A nanobody against the RCK C-terminal domain of transporter RB4869

The starting design was a nanobody set against the RCK C-terminal domain of RB4869, an uncharacterized transporter from Rhodopirellula baltica.

Target sequence: GQSSAEIAESNSIGRRVVRIANPVVSGKRPSDIVAFADSPCQMSRVQREGRWRPTPPDYQFEIGDDVMLVGGASEIRRVSETLGE

Starting nanobody: QVQLQESGGGLVQAGGSLRLSCAASGSTDNIILVGWYRQAPGKLRELVAAINSSGRTYYADSVKGRFTISRDNAKNTVYLQMNSLKAEDTAVYYCNALQDRPSGGIKYWGQGTQVTVSS

Computed backbone of the complex, before any changes:
């Protein structure tokens, strides 16, 4: 079984801002990305050209955007690595 | 600020080759990704190739095996070698750089260079 520390880490809710820099995701929707399909990690807000706004329902990744991820620490880490934080 | 200058475009026969250059000048520290985009009339701009600060590369499926992106750090220049050119490669090609700064990422665009592939 998992240790208490591992269970606490996997259940904690965190927030992290990630700068989109991985060309593989450019132009794709979050639903097209395996890391999001396997994860309850939410993308709550996006910043483009200095302005934060709620993430549009039809959002497509653009290189240079900042996105705010909300979710478990391990999911945030995995998604961040995919997006190129 | 960073200025990007593209060069190397022109008219070429199908099956031919061109090498595009993107020379960066100004405050070029912390550029973490340089990419080539292209836009044909009436179409959306698309990412064609990119190279990050560690030298990892990306290519769109439509150009894999035909185009090669590379960087010369001493010259602050990124190149796109385009081989086996096809009519569908006709477009204005733009260089783009992402600069990672504490205050937020900044994107820079060149003015573009025309590539025309004739049959």
């Amino acid at each position: 079984g998992q240790s208490s520390a591992e269970i606490a880490e996997s259940n904690s809710i965190g927030r992290r801002v990630v700068r989109i820099a991985n060309p593989v995701v450019s132009g794709k929707r979050p639903s097209d990305i395996v890391a999001f399909a396997d994860s309850p990690c939410q993308m709550s807000r996006v910043q483009r050209e200095g302005r934060w706004r709620p993430t549009p329902p039809d959002y497509q990744f653009e290189i240079g955007d900042d996105v705010m991820l909300v979710g478990g620490a391990s999911e945030i880490r995995r998604v961040s690595e995919t997006l190129g934080e | 600020q960073v200025q990007l200058q593209e060069s190397g475009g022109g008219l070429v026969q199908a099956g031919g080759s061109l090498r595009l250059s993107c020379a960066a000048s100004g405050s070029t520290d912390n550029i973490i990704l340089v990419g080539w985009y292209r836009q044909a009339p009436g179409k959306l701009r698309e990412l064609v190739a990119a190279i990050n600060s560690s030298g990892r590369t990306y290519y769109a499926d439509s150009v894999k095996g035909r185009f090669t992106i590379s960087r010369d750090n001493a010259k602050n220049t990124v190149y796109l070698q385009m081989n086996s050119l096809k009519a569908e490669d006709t477009a204005v090609y733009y260089c783009n750089a992402l600069q990672d700064r504490p205050s937020g990422g900044i994107k820079y665009w060149g003015q573009g260079t025309q590539v025309t592939v004739s049959s």

Numbering ran sequentially along each chain, with no antibody scheme. The binder's Leu33, Leu47, Ala50 and Tyr58 gathered around the target's Pro23, at the start of a helix. From CDR3, Leu98 lay against target Gly64, Asp100 formed a salt bridge with Arg19, and Lys107 paired with Glu62 while hydrogen-bonding to the Ile63 backbone. All structures and effects on binding here were computed by a prediction model, not measured in a laboratory. Each mutant was built on the baseline, the best design up to that point, and compared with it.

The first mutant had aspartate in place of Gly105, a CDR3 residue that grazed the target's Arg19. It came out far behind in the prediction, and the model could not place it reliably. Despite the nearby positive charge, the loop may have needed glycine's flexibility or small size.

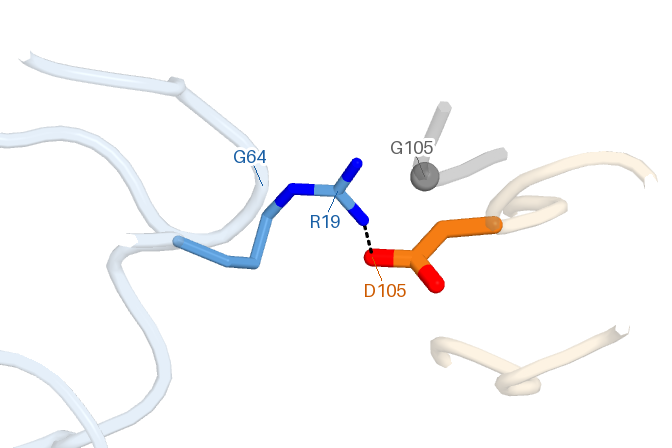
Aspartate in place of Gly105 near Arg19 and Gly64, with the old side chain gray, the new one orange and target residues blue. Throughout, dashed lines are the polar contacts of just the one model drawn; the text counts only contacts that most of the models share.

Next came phenylalanine in place of Leu33, in CDR1, and tryptophan in place of Tyr58, in CDR2. Both old residues rested on target Pro23, the leucine also reaching Ile63 and the tyrosine Val24. The mutant ranked far lower. It had no dependable pose, and neither mutation could be blamed alone.

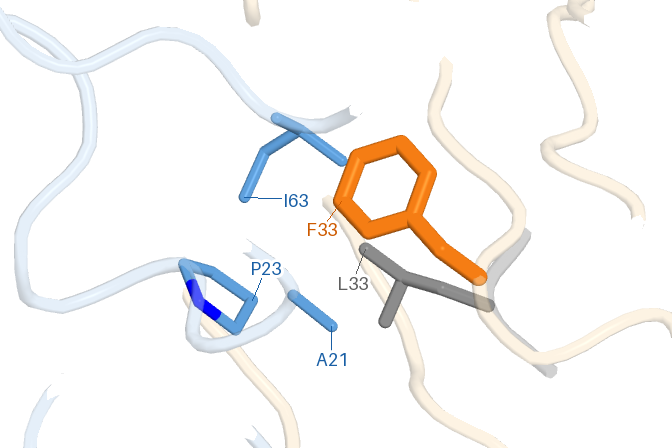
Phenylalanine in place of Leu33, with target Ala21, Pro23 and Ile63.

Leucine in place of Arg101 changed a CDR3 residue that only brushed the target's Arg19. The modelled interaction got weaker and the pose became uncertain, a loss that so faint a contact did not explain.

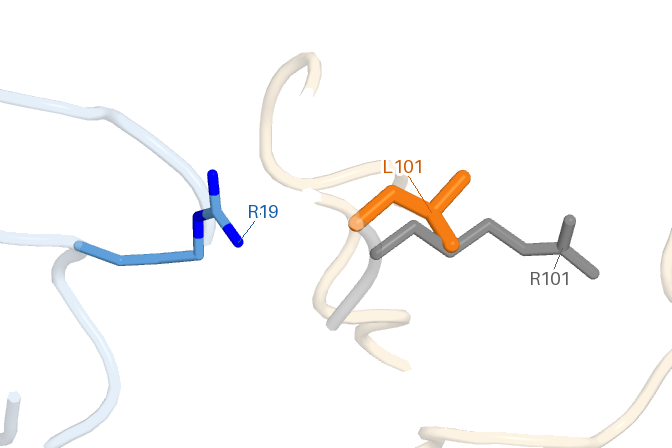
Leucine in place of Arg101, with target Arg19.

In CDR1, leucine in place of Ile32 reshaped a side chain at the edge of target Ala21. This was predicted to be damaging, and no clear pose emerged. Since the two residues are isomers, the position of the branch probably mattered.

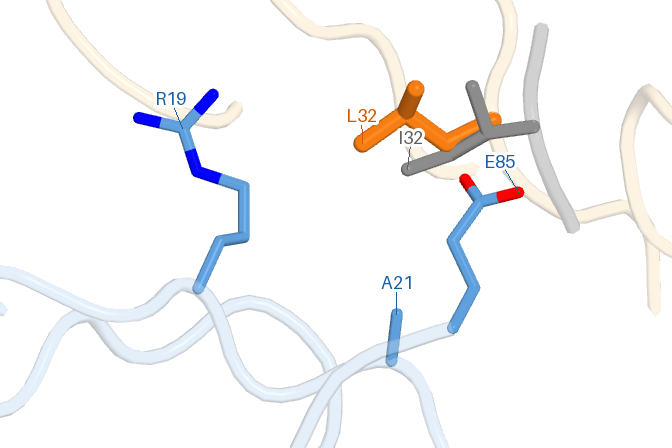
Leucine in place of Ile32, with target Arg19, Ala21 and Glu85.

Another mutant combined phenylalanine in place of Leu33, which lay on target Pro23 and Ile63, with histidine in place of Gly105, beside Arg19. It was much less likely to bind, by the model, and found no trustworthy placement. Both mutations echoed earlier losses, but their shares could not be separated.

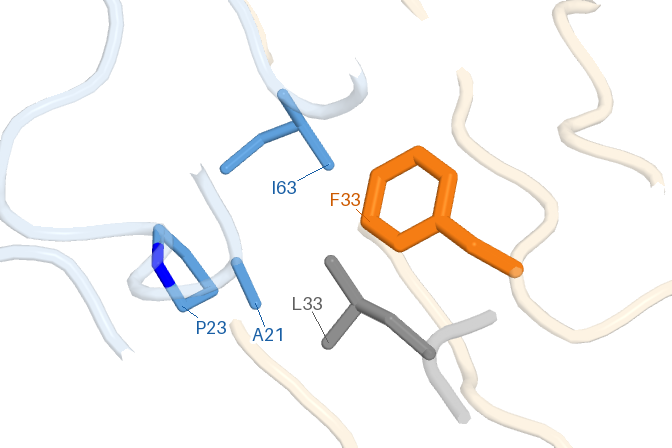
Phenylalanine in place of Leu33, with target Ala21, Pro23 and Ile63.

Tyrosine in place of Leu33, again facing target Pro23 and Ile63, came with glycine in place of Ser103, a CDR3 residue without a lasting target contact. This mutant came out far ahead in the prediction and became the baseline. Tyr33 kept the leucine's partners, and the Gly103 backbone hydrogen-bonded to target Gln47. Binder Leu47 left Pro23, while CDR2 gained hydrogen bonds from Asn52 to the target's Ala21 backbone, Ser53 to Glu85, and Arg56 to the Glu81 backbone. A ring against proline and a more pliable loop may both have helped seat the binder.

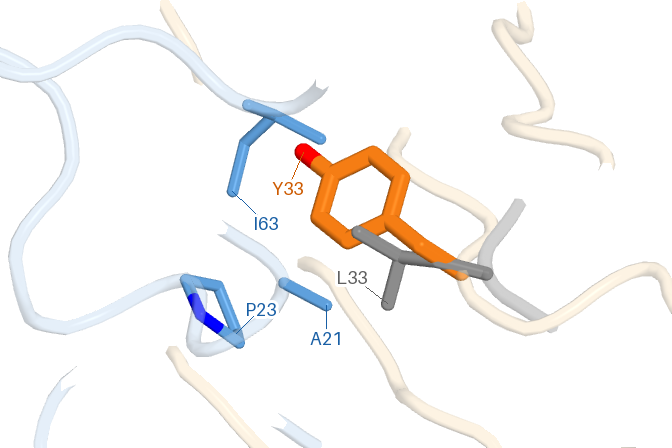
Tyrosine in place of Leu33, with target Ala21, Pro23 and Ile63.

Phenylalanine in place of Arg56 altered the CDR2 residue bonded to the backbone of target Glu81. The modelled interaction got much weaker, with no settled pose. Phenylalanine cannot donate a side-chain hydrogen bond, which likely cost the binder its hold on that helix.

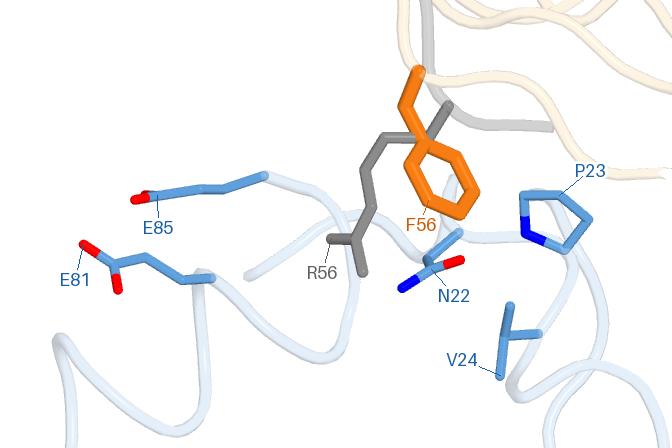
Phenylalanine in place of Arg56, with target Asn22, Pro23, Val24, Glu81 and Glu85.

Lysine in place of Tyr58 exchanged the ring lying on target Pro23 and Val24 for a flexible, charged chain. The mutant ranked higher and was carried forward. Lys58 stayed on Pro23 but let go of Val24. A slimmer side chain may have fitted better, though the contacts gave no clear reason.

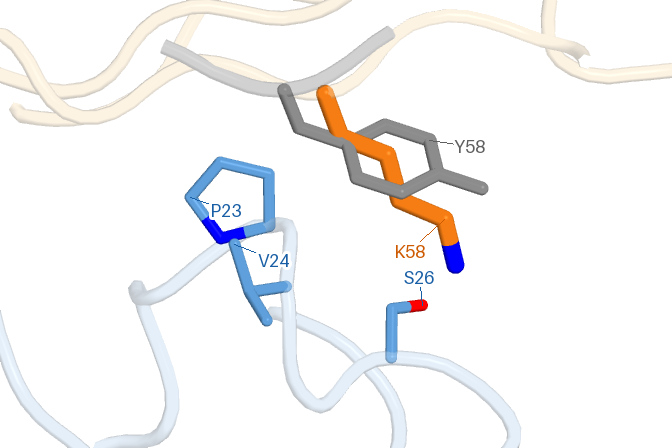
Lysine in place of Tyr58, with target Pro23, Val24 and Ser26.

Arginine in place of Ser53 lengthened the CDR2 residue that hydrogen-bonded to target Glu85. It was predicted to be tolerated, with no real gain, so the baseline stayed. Arg53 lay along Glu85 and formed a salt bridge with it. Binder Ile32 also reached Arg19, and Asn52 met Glu85 and the Gly84 backbone. An exposed ion pair may have been worth little more than serine's bond.

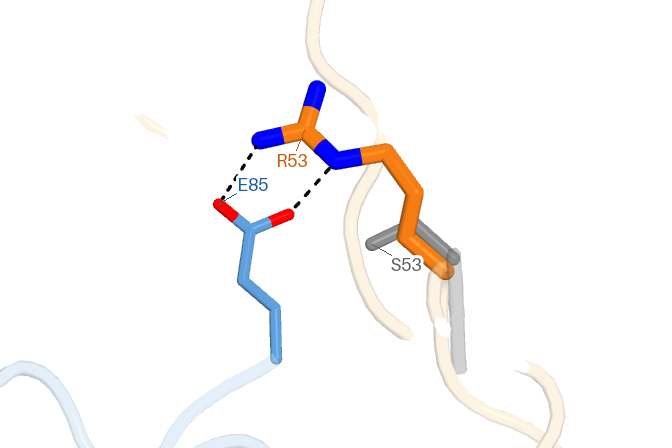
Arginine in place of Ser53, with target Glu85.

Glycine in place of Tyr33 removed the side chain covering target Pro23 and Ile63. The mutant came out behind in the prediction. The binder took a different pose, with Gly33 merely skimming Val24, which suggested that the tyrosine helped set its orientation.

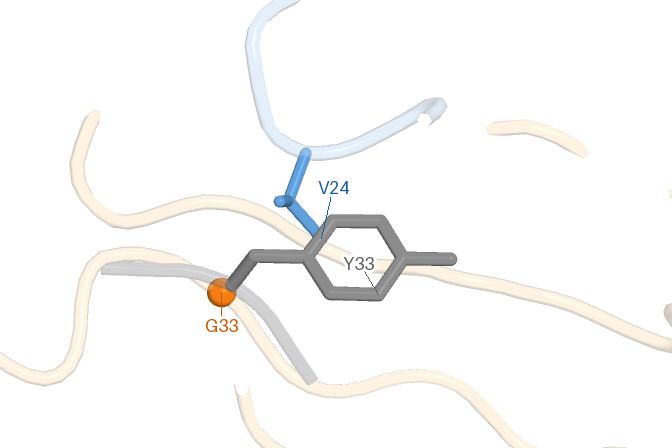
Glycine in place of Tyr33, with target Val24 and the old binder laid onto the new pose.

Methionine in place of Ala50 enlarged a CDR2 residue sitting against target Pro23. This was predicted to be severely damaging, and the model reached no firm pose. There was probably room for little more than a methyl group.

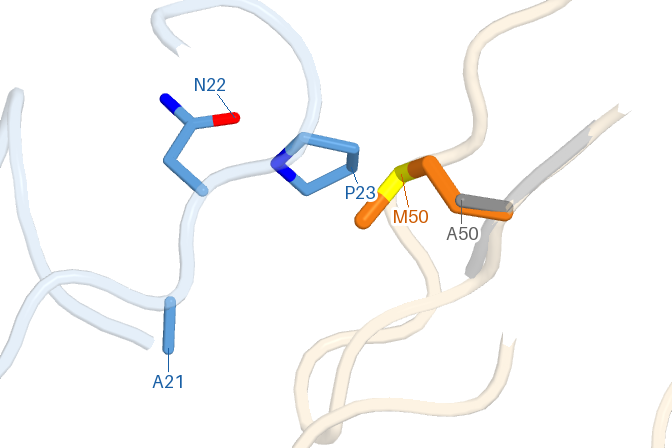
Methionine in place of Ala50, laid onto the earlier design's pose, with target Ala21, Asn22 and Pro23.

Leucine in place of Tyr33 restored the original residue at the spot facing target Pro23 and Ile63. The mutant ranked far lower and lacked a reliable pose. With Gly103 still present, this showed that the tyrosine itself mattered in this baseline. Its flat ring, perhaps aided by its hydroxyl, seemed to fit as leucine could not.

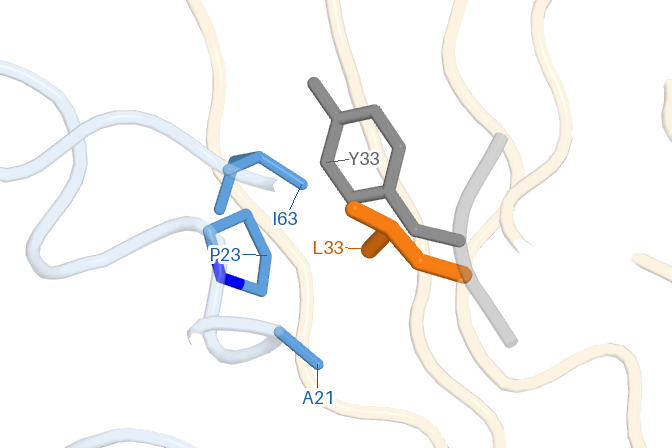
Leucine in place of Tyr33, with target Ala21, Pro23 and Ile63.

Valine in place of Asn52 changed a CDR2 residue that touched target Pro23 and hydrogen-bonded to the Ala21 backbone. By the model, binding became much less likely, and the placement was unclear. Valine's branched, nonpolar side chain presumably left that backbone without a partner.

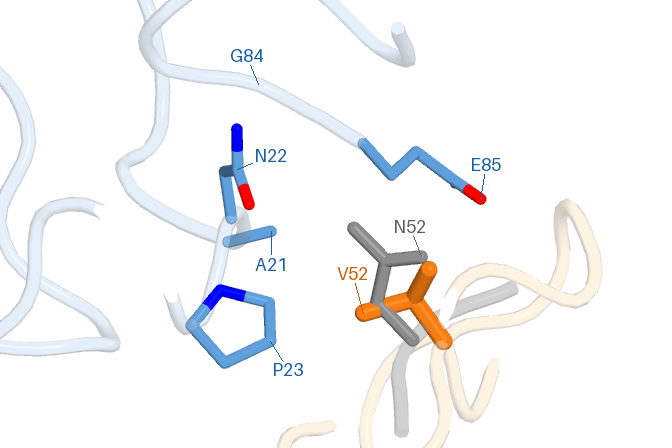
Valine in place of Asn52, with target Ala21, Asn22, Pro23, Gly84 and Glu85.

In CDR3, glutamine in place of Gly104 added a side chain where the loop lightly met target Arg19, Gln47 and Asp66. The modelled interaction got stronger, and this became the baseline. Gln104 rested on target Glu49, and binder Arg56 gained contact with Pro23. A long, neutral, polar residue plausibly extended the interface over this acidic loop without repelling it.

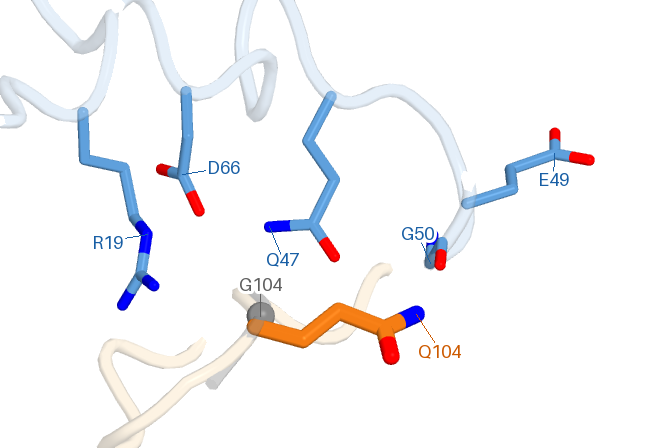
Glutamine in place of Gly104, with target Arg19, Gln47, Glu49, Gly50 and Asp66.

On this baseline, arginine in place of Ser53 again replaced the hydrogen-bond partner of target Glu85. The mutant ranked about level and was not kept. The packing and salt bridge with Glu85 returned, while binder Arg56 slipped off Pro23. Either polar residue appeared adequate.

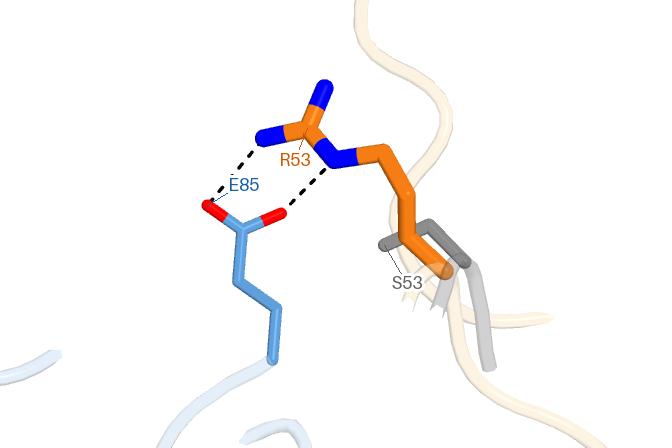
Arginine in place of Ser53, with target Glu85.

Leucine in place of Thr57 altered a CDR2 residue on the fringe of target Pro23 and Val24. The prediction hardly moved, and the baseline stood. Leu57 remained just as peripheral, and a hydrogen bond that binder Lys58 had been making to the target's Ser26 backbone disappeared, suggesting it was dispensable.

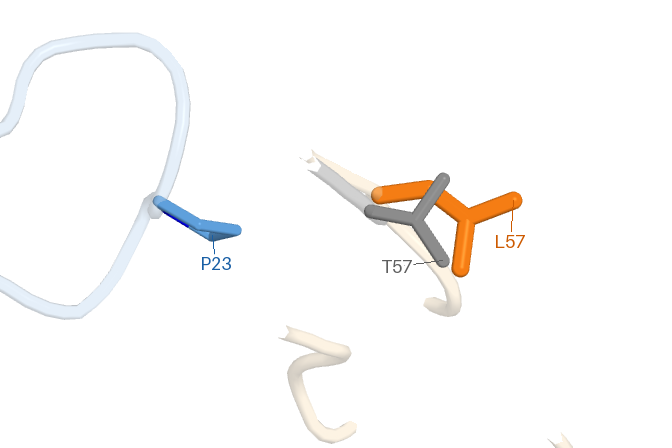
Leucine in place of Thr57, with target Pro23.

Serine in place of Asp29 took a charge from a CDR1 position with no persistent target contact. It was predicted to be tolerated, without advantage, and the baseline was unchanged. The serine also stayed clear of the target, probably too distant to matter.

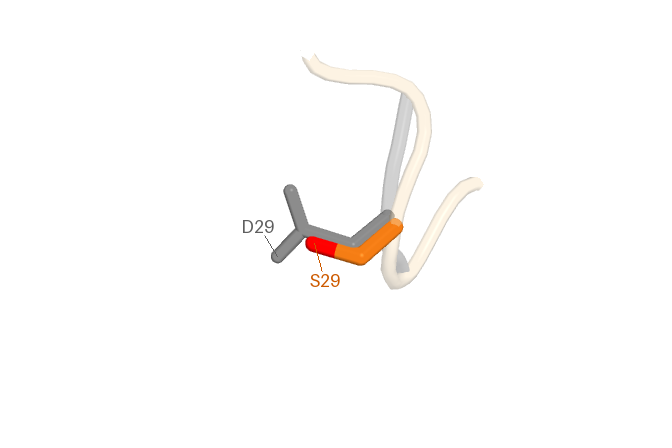
Serine in place of Asp29, with no target residue close enough to be drawn.

Serine in place of Ile32 shrank a CDR1 residue that by now lay against target Ala21 and Glu85. The mutant fell far behind in the prediction and had no convincing pose. Together with the leucine result, this pointed to a need for isoleucine's shape as well as its nonpolar bulk.

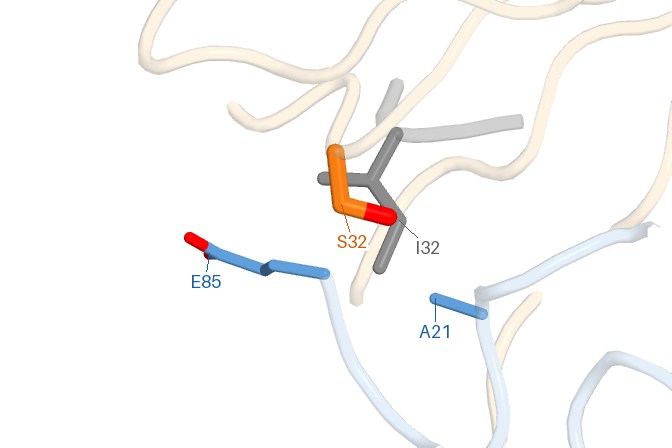
Serine in place of Ile32, with target Ala21 and Glu85.

Tyrosine in place of Arg56 put a ring where arginine lay across target Asn22 and Pro23 and bonded to the Glu81 backbone. The modelled interaction got much weaker. Tyr56 kept the packing but lost that hydrogen bond, and a new backbone-to-backbone bond between binder Ser54 and target Glu85 did not compensate. As with phenylalanine, a ring seemed unable to replace arginine's reach and positive charge near the end of the helix.

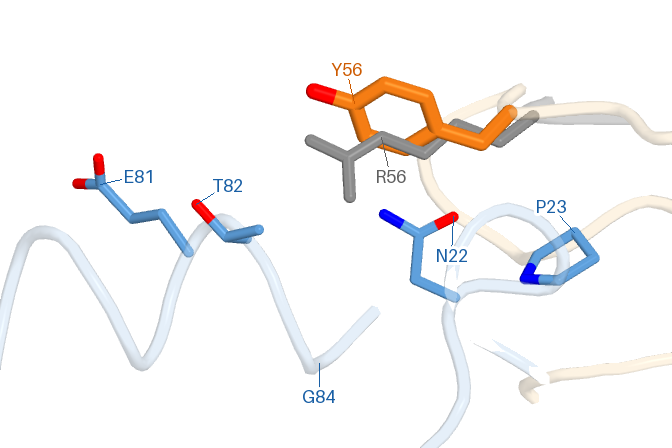
Tyrosine in place of Arg56, with target Asn22, Pro23, Glu81, Thr82 and Gly84.

The best design overall carried tyrosine in place of Leu33, lysine in place of Tyr58, glycine in place of Ser103 and glutamine in place of Gly104. It ranked far above the start, and its predicted interface was confident.

Final nanobody: QVQLQESGGGLVQAGGSLRLSCAASGSTDNIIYVGWYRQAPGKLRELVAAINSSGRTKYADSVKGRFTISRDNAKNTVYLQMNSLKAEDTAVYYCNALQDRPGQGIKYWGQGTQVTVSS

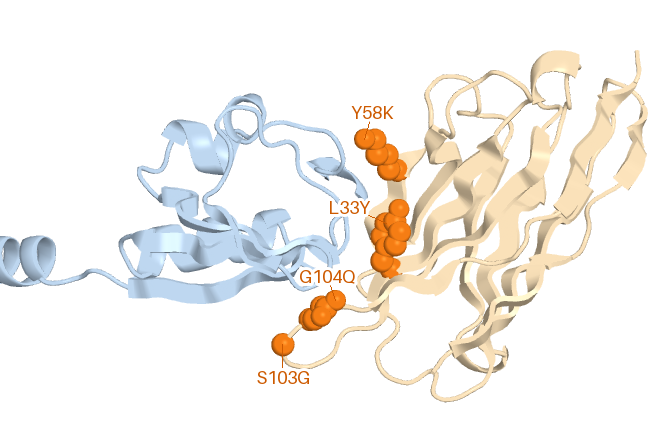
The whole final complex, with the target pale blue, the binder pale orange and side chains that differ from the start as orange spheres.

The predictions favored a binder that enclosed the target's Pro23 and supplied hydrogen bonds to the nearby backbone. On the binder, that meant tyrosine at 33 over Pro23 and Ile63, a small alanine at 50, and lysine rather than tyrosine at 58. It also meant isoleucine at 32 against Ala21, asparagine at 52 for the Ala21 backbone, and arginine at 56 for that of Glu81. Position 53 accepted serine or arginine opposite Glu85, and positions 29 and 57 had some latitude.

In CDR3, the model favored glutamine at 104 against the target's Glu49, and retaining Arg101 and Gly105. Gly103 bonded to Gln47 but was never tested alone, and the packing of Leu98 and the salt bridges from Asp100 to Arg19 and Lys107 to Glu62 were present at start and finish without being probed. The changes to avoid, by these predictions, were extra bulk at 50, a nonpolar residue at 52 or 101, a ring at 56, aspartate at 105, and giving up either Ile32 or Tyr33.